# Nanobody substitutions against a DUF1617 family protein

The target is a DUF1617 family protein from Bacillaceae, possibly a single domain of it: MFKIKNVYLKEAAELLFNLTLKGKQSRHRTKLVNIMSDRLKEVEEQRVKLAKEYSYVDEKGNPKEENGRFQIEDHVGFQNEVEELFNEHLVVEGEDNRIMLQTVADALLKTDEEFSGQEAQVYDYLCQQFEDAK

Starting nanobody, numbered sequentially along its chain: QVQLVESGGGLVQAGGSLRLSCAASGRISINAVVGWFRQAPGKERDIVAAITWLRGDTYYADSVKGRFTISRDNAKNTVYLQMNSLKPEDTAVYYCNAKEFNFDLYYYEHSWGQGTQVTVSS

The two are predicted to dock like this:
């Protein structure tokens, strides 16, 4: 089964999305990117929910905001919850996904595209997760 | 923050067509929602149309359904608004908008263009 930590979803999905592919490789890459994007939306929403839950409350009972930021009351608790959320995995498994994962893994390993900095680290992480899924 | 630049506004007669473009300075986040808002003098800024960056799912305000079409070109980091069957009530400043999640602030943020004037004469 293929696993990816929530903390890597954004960069991984964007790396895969921007690969220049055609035919079956493009269709299967798009399917995996859609799966990652759906999970990423959930993660984004959960971070906002956590920020609201750990913020001071104003006189109207709403989470307190200042200059576009939630005013976090319990920083340690909030940080622990966010860390737990980020270390959770998206799991992609089952026969219906087996061919998709093989196709994307092969395309990623054979790409001529060059990666540097943060993208190179994300590339290495993705390649390792595909390898571990074998 | 992505920078957004609108173009394609102008003066057009009622019943005519116009195509707006919005170019982004860099890659837009895959979960972004990009769209168009408009503001007539003395009125609030209202949503016109929106498109999800990754999947291309669209939304239209009731007043423009069937007349306006939003689209995007991911490779060019550009969003388009095709406006057909224009009416005088479509006269407004049109603003491009991108809604993206800010992971540092745990908040959804909006980037706005400077606006392009659309004027529809009788």
């Amino acid at each position: 089964m293929f696993k990816i930590k929530n903390v890597y979803l954004k960069e991984a999905a964007e790396l895969l999305f921007n690969l220049t592919l055609k035919g079956k490789q493009s269709r299967h890459r798009t399917k995996l990117v859609n799966i990652m994007s759906d999970r990423l939306k959930e993660v984004e929403e959960q971070r906002v929910k956590l920020a609201k839950e750990y913020s001071y409350v104003d006189e109207k009972g709403n989470p307190k905001e200042e200059n576009g930021r939630f005013q976090i009351e319990d920083h340690v608790g909030f940080q622990n919850e966010v860390e737990e959320l980020f270390n959770e995995h998206l799991v992609v498994e089952g026969e219906d996904n087996r061919i998709m994962l093989q196709t994307v893994a092969d395309a990623l390993l054979k790409t001529d595209e060059e990666f540097s900095g943060q993208e190179a680290q994300v590339y290495d992480y993705l390649c390792q997760q595909f390898e571990d899924a074998k | 923050q992505v920078q957004l630049v609108e173009s394609g506004g102008g003066l057009v007669q009622a019943g005519g067509s116009l195509r707006l473009s919005c170019a982004a300075s860099g890659r837009i986040s895959i979960n972004a929602v990009v769209g168009w808002f408009r503001q007539a003098p003395g009125k609030e800024r209202d949503i016109v149309a929106a498109i999800t960056w990754l999947r291309g799912d669209t939304y239209y305000a009731d007043s423009v359904k069937g007349r306006f079409t939003i689209s995007r070109d991911n490779a060019k980091n550009t969003v388009y608004l095709q406006m057909n069957s224009l009416k005088p009530e479509d006269t407004a400043v049109y603003y491009c908008n991108a809604k993206e999640f800010n992971f540092d602030l745990y908040y959804y943020e909006h980037s706005w263009g400077q606006g392009t004037q659309v004027t529809v004469s009788s």

Nothing here comes from measurement; every structure and outcome is a prediction.

## 1. L54P

If the L54P variant were built, would it bind better than the starting design?

Prediction: Most likely, yes, by a wide margin. In CDR2, leucine rests against the target's helical residues F17 and V33. Proline keeps both contacts and reaches S37 as well, while the binder's W53 settles against target F17 and its N31 against target S37. The compact ring may fit this patch more closely and steady the loop. L54P becomes the template for the next design.

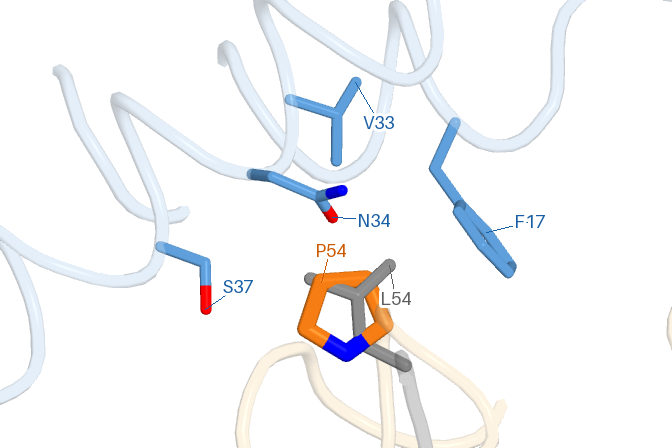
L54P near target F17, V33, N34 and S37, with the old side chain gray, the new one orange and target residues blue. Only one of the repeated predictions is pictured each time, with dashes for its possible hydrogen bonds; the text counts only contacts that most of the models share.

## 2. Y107R

With Y107R, would the binder hold the target more firmly?

Prediction: No, about as firmly as before. This CDR3 tyrosine touches G68 in a target loop. Arginine keeps that contact, hydrogen-bonds to the G68 backbone and forms a salt bridge with target E65. The binder's Y106 also meets target F70, but its I30 and N31 lose packing against target S37 and K41, respectively, which may offset the gains. The template keeps Y107.

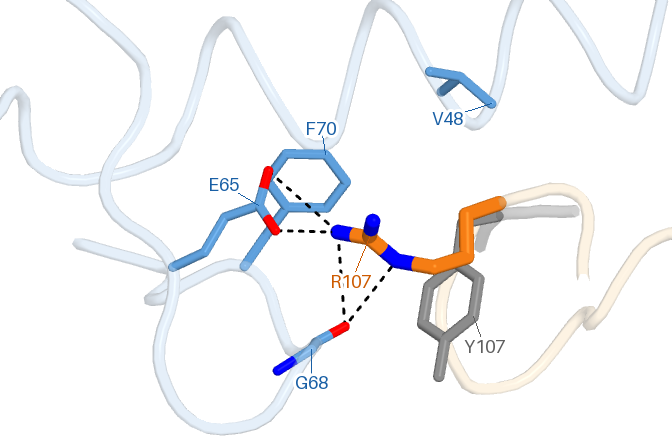
Y107R beside target V48, E65, G68 and F70.

## 3. Y106N

Does Y106N make this a better binder?

Prediction: Yes, it does. The CDR3 tyrosine lies against target R47, A51 and F78. Asparagine gives up F78, stays against the other two and adds a hydrogen bond to R47. The binder's I30 and N31 also stop packing against target S37. A small polar group seems to suit the target's arginine better than a bulky ring does. The template is now L54P/Y106N.

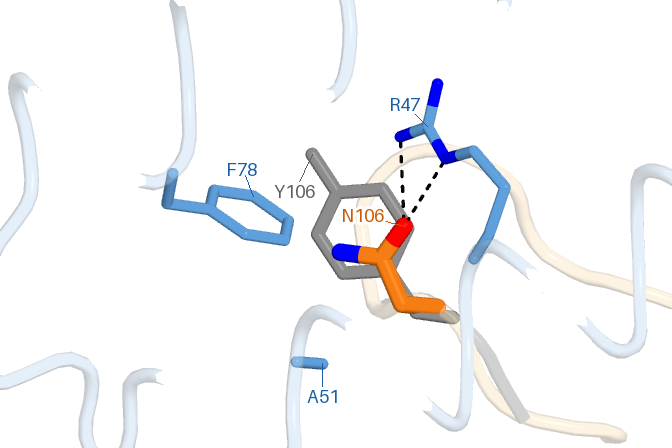
Y106N with target R47, A51 and F78.

## 4. F101Y

Is F101Y a gain, a loss or neutral for binding?

Prediction: Neutral. In CDR3, phenylalanine sits against E44 and V48 on a target helix, whereas tyrosine keeps only E44. The binder's Y107 takes over the V48 contact and its D104 gains a backbone hydrogen bond with target R69, but its F103 packing and Y108 hydrogen bond with target E44 disappear. The extra hydroxyl appears to reshuffle contacts without net benefit, and F101 stays.

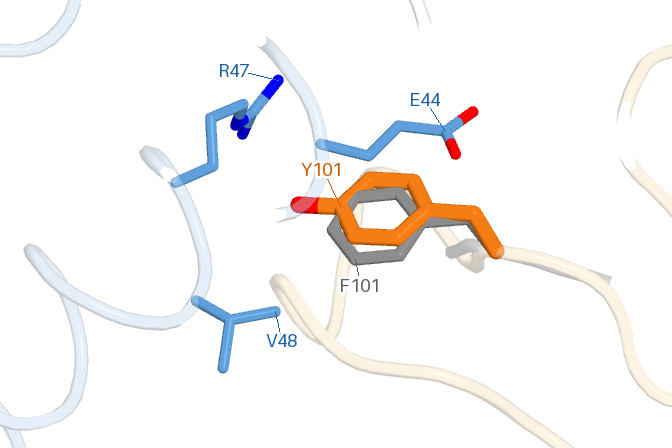
F101Y next to target E44, R47 and V48.

## 5. R55F

Should R55F be avoided?

Prediction: Yes, expected binding drops sharply. The CDR2 arginine lies along target N34 and forms a salt bridge with target D38. With phenylalanine, the binder has no reliable modelled position on the target, so new contacts cannot be described. An uncharged ring cannot pair with aspartate, which plausibly costs the binder an anchor. The template retains R55.

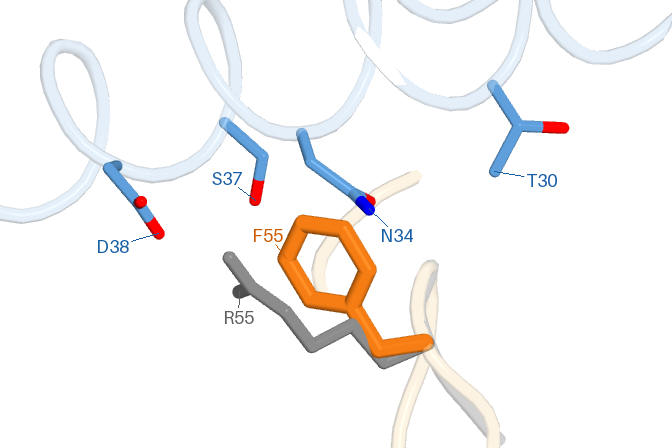
R55F, with the variant laid onto the earlier design's pose, near target T30, N34, S37 and D38.

## 6. I30V

Would an I30V variant outdo the template at binding?

Prediction: Probably not; they would be even. In CDR1, isoleucine nestles against target A13, E14 and F17 and makes a backbone hydrogen bond with E14. Valine, one carbon smaller, trades F17 for target K10 and preserves the rest. Either branched hydrophobic side chain seems adequate here, and I30 remains.

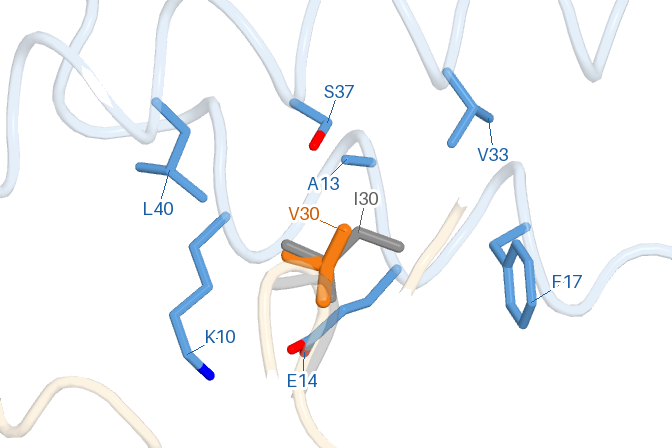
I30V among target residues including K10, A13, E14 and F17.

## 7. I28N

Does I28N give the binder a firmer grip?

Prediction: No, a much weaker one. This CDR1 isoleucine has no consistent contact with the target, and asparagine only grazes target E14, so the contacts do not explain the result. One possibility is that a hydrophobic side chain here helps shape CDR1 for its neighbors. I28 is kept.

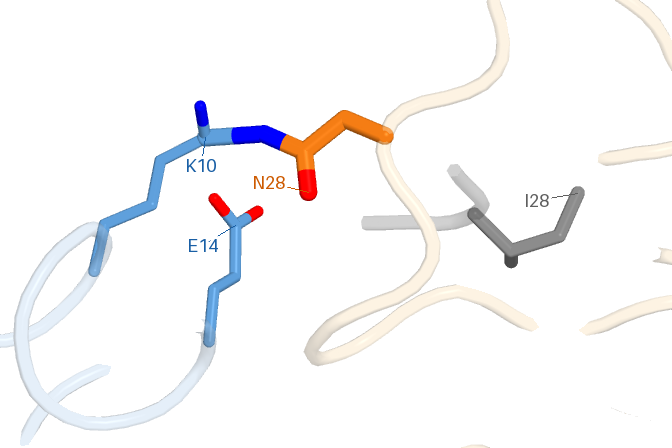
I28N near target K10 and E14.

## 8. Y108H

Is the binder any better with Y108H?

Prediction: No, it is no different. The CDR3 tyrosine hydrogen-bonds to target E44, while the shorter histidine hardly reaches that residue. Since the bond goes without a predicted penalty, it probably contributes little, as is common for polar contacts that compete with water. The template is unchanged.

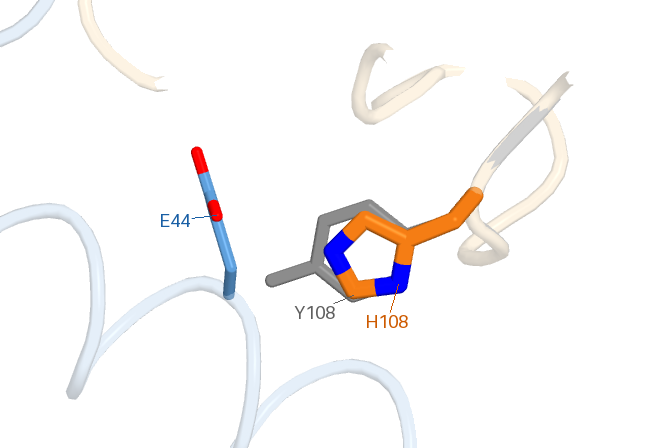
Y108H beside target E44.

## 9. S29G

How should S29G be labelled: gain, loss or neutral?

Prediction: Neutral. This CDR1 serine only brushes target K10 and E14, and glycine keeps just a faint contact with E14. Elsewhere, the binder's I30 reaches target V33 and its Y107 reaches target R69, with no overall predicted advantage. The serine side chain appears to do little, but it stays in the template.

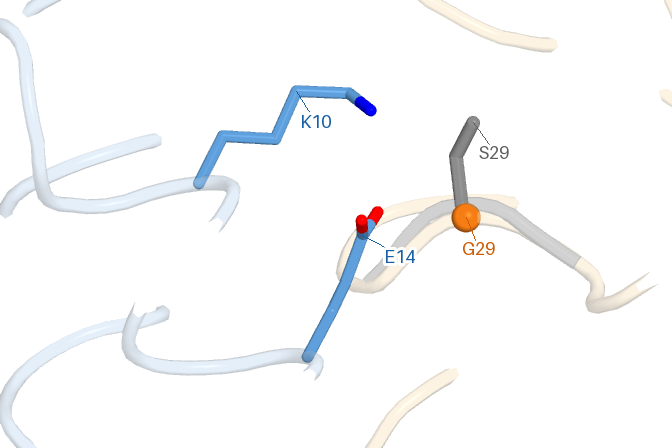
S29G with target K10 and E14.

## 10. R27N

Is R27N a substitution to avoid?

Prediction: Not necessarily; it is neutral. In CDR1, arginine rests on target N18 and forms a salt bridge with target E119. Asparagine loses the bridge and makes only glancing contact with N18. This charge pair therefore looks dispensable, a reminder that salt bridges vary in value. With nothing gained, the template keeps R27.

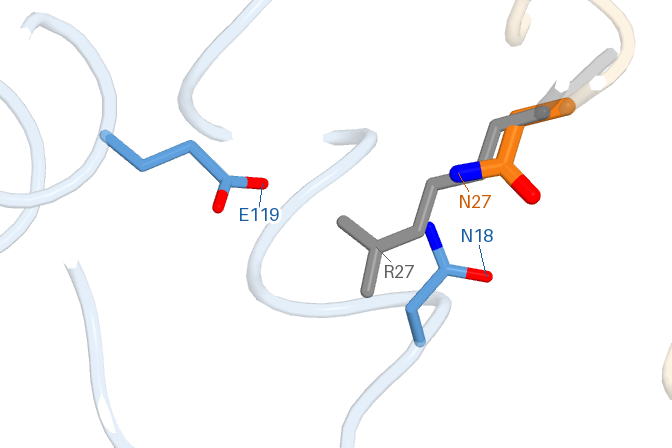
R27N near target N18 and E119.

## 11. Y107R

If Y107R were built into the L54P/Y106N template, would it bind better than that template?

Prediction: Most likely, yes. Here the tyrosine leans on target F70. Arginine exchanges that for a salt bridge with target E65, packing against target G68 and a hydrogen bond to the G68 backbone.

These are the contacts it makes in design 2, but this time none are lost elsewhere. The two templates differ only at binder position 106, suggesting that the arginine's benefit depends on its neighbor. The template becomes L54P/Y106N/Y107R.

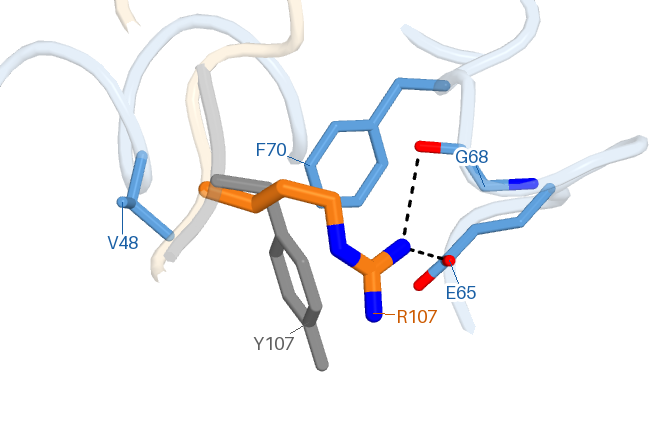
Y107R shown with target V48, E65, G68 and F70.

## 12. Y108N

Would the binder hold on more tightly with Y108N?

Prediction: No, about as tightly as before. Tyrosine both lies against target E44 and hydrogen-bonds to it, whereas asparagine makes no lasting target contact. Packing against target K10 also passes from the binder's F103 to its I30. Together with Y108H, this suggests that position 108 carries little of the interface. Y108 stays.

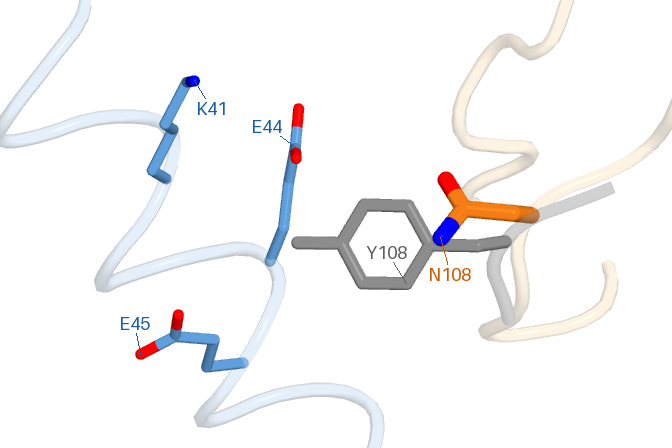
Y108N near target K41, E44 and E45.

## 13. N106D

Does N106D improve the binder?

Prediction: No, it makes no real difference. Aspartate matches asparagine's packing against target R47 and A51 and turns the hydrogen bond with R47 into a salt bridge. The stronger attraction may be balanced by the cost of stripping water from a charged group. Either small polar residue seems to serve, and the template keeps N106.

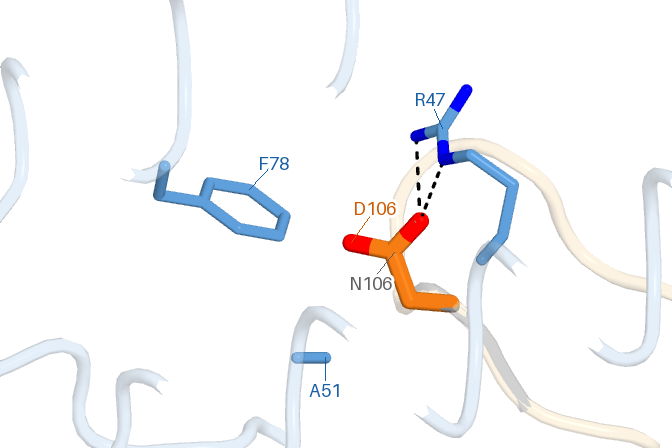
N106D beside target R47, A51 and F78.

## 14. I28L

Does I28L count as a gain, a loss or neutral?

Prediction: Neutral. In this comparison, both isoleucine and leucine merely skim target E14. Leucine is tolerated where asparagine is not, which fits the idea that this position needs hydrophobic bulk to support the binder's own loop, though the target contacts cannot confirm it. I28 remains.

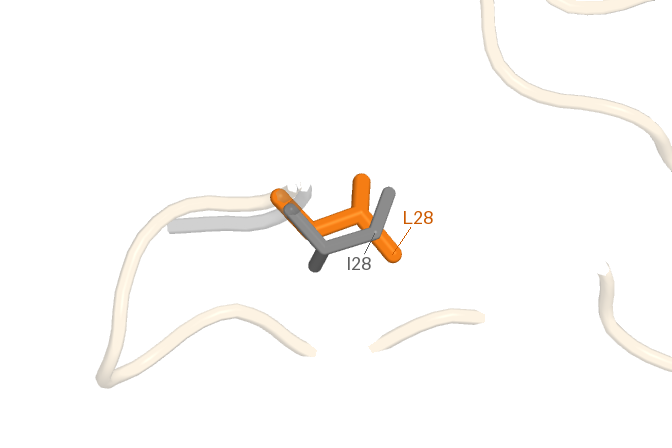
I28L, with no target residue close enough to be drawn.

## 15. F103A

Should one steer clear of F103A?

Prediction: Not necessarily; expected binding holds level. The CDR3 phenylalanine touches target K10, R47 and F86, and alanine loses all of that packing while preserving the backbone hydrogen bond with R47. The binder's N106 also stops packing against target R47 and A51, while its R107 gains target F70.

The contacts do not readily explain why so much can go, although the backbone may matter more here than the ring. The template retains F103.

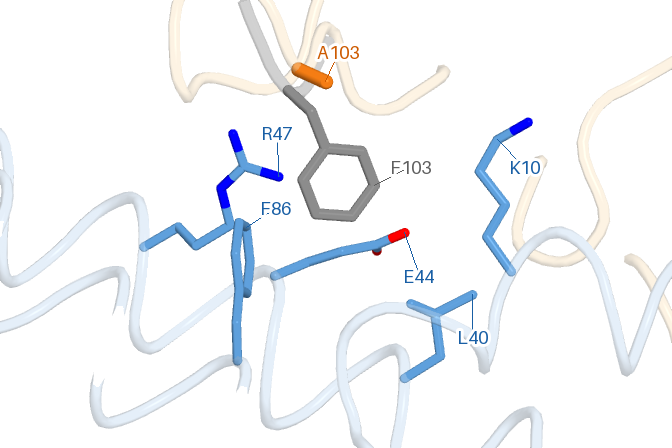
F103A among target K10, L40, E44, R47 and F86.

## 16. R55Y

Would an R55Y variant beat the template at binding?

Prediction: Probably not; it would fall far short. Arginine's contact with target N34 and salt bridge with target D38 vanish, and the binder shifts so that tyrosine lies against target R47. The binder's R27 loses target N18, and its F103 loses target K10. As with phenylalanine, a ring seems unable to replace the positive charge, even with a hydroxyl added. R55 stays.

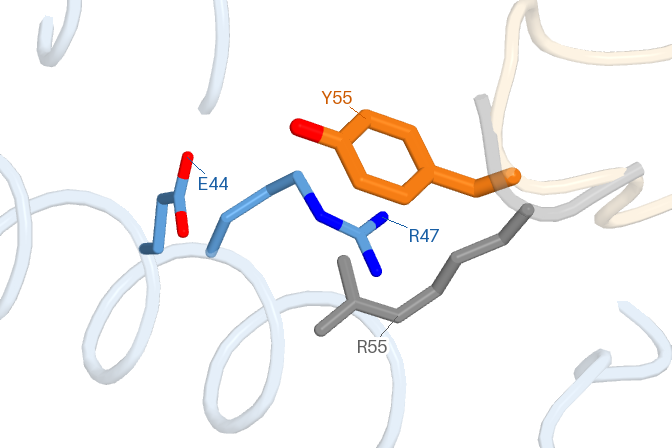
R55Y, with the old binder laid onto the new pose, near target E44 and R47.

## 17. P54R

With P54R, is the target held more firmly?

Prediction: No, far less firmly. Proline fits against target F17, V33 and S37, but the arginine variant yields no dependable bound arrangement. A long, charged side chain probably suits this largely hydrophobic patch poorly, whereas both leucine and proline can occupy it. The template keeps P54.

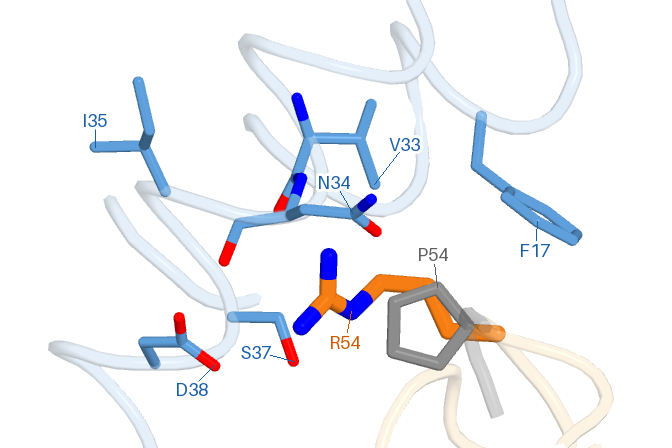
P54R, with the variant laid onto the earlier design's pose, near target residues including F17, V33 and S37.

## 18. F101N

Does F101N make for a better binder?

Prediction: No, a worse one. Phenylalanine spans target E44, R47 and V48, while asparagine touches only E44. Tyrosine also contacts only E44 in design 4 without a predicted penalty, so the contact pattern alone is not the explanation. Aromatic bulk may be what counts, perhaps by covering the helix surface or supporting CDR3. F101 is retained.

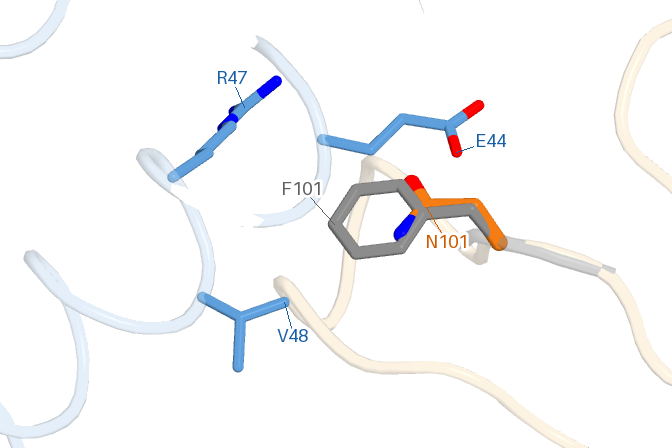
F101N beside target E44, R47 and V48.

## Which design is best overall?

L54P/Y106N/Y107R is predicted to bind far better than the starting nanobody, and its interface is modelled with confidence.

Final sequence: QVQLVESGGGLVQAGGSLRLSCAASGRISINAVVGWFRQAPGKERDIVAAITWPRGDTYYADSVKGRFTISRDNAKNTVYLQMNSLKPEDTAVYYCNAKEFNFDLNRYEHSWGQGTQVTVSS

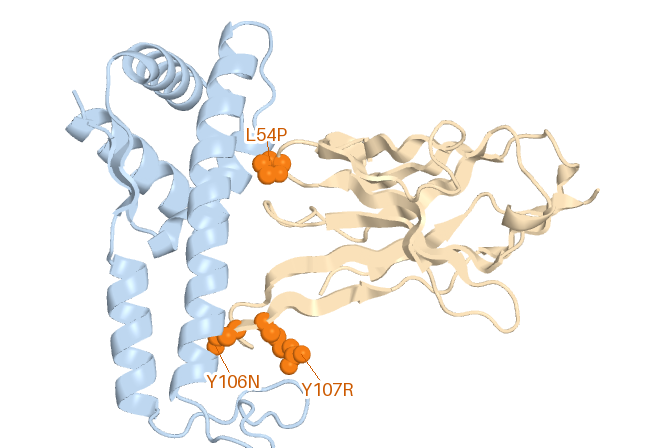
The whole final complex, with the target pale blue, the binder pale orange and side chains that differ from the start as orange spheres.

## What does this target want from a binder?

The predictions favor a compact nonpolar residue at binder position 54, with proline the best tried, against target F17, V33 and S37. Beside it, they favor arginine at 55, paired with target D38. In CDR3, they favor an aromatic ring at 101 near target E44, a small polar residue at 106 facing target R47 and, once asparagine occupies 106, arginine at 107 reaching target E65 and G68. In CDR1, isoleucine or leucine suits position 28 despite minimal target contact, and isoleucine or valine suits 30.

Binder positions 27, 29, 103 and 108 accept the smaller residues tried, each on its own, with no predicted loss. The substitutions that the predictions warn against are arginine at 54, phenylalanine or tyrosine at 55, asparagine at 28 and, less severely, asparagine at 101.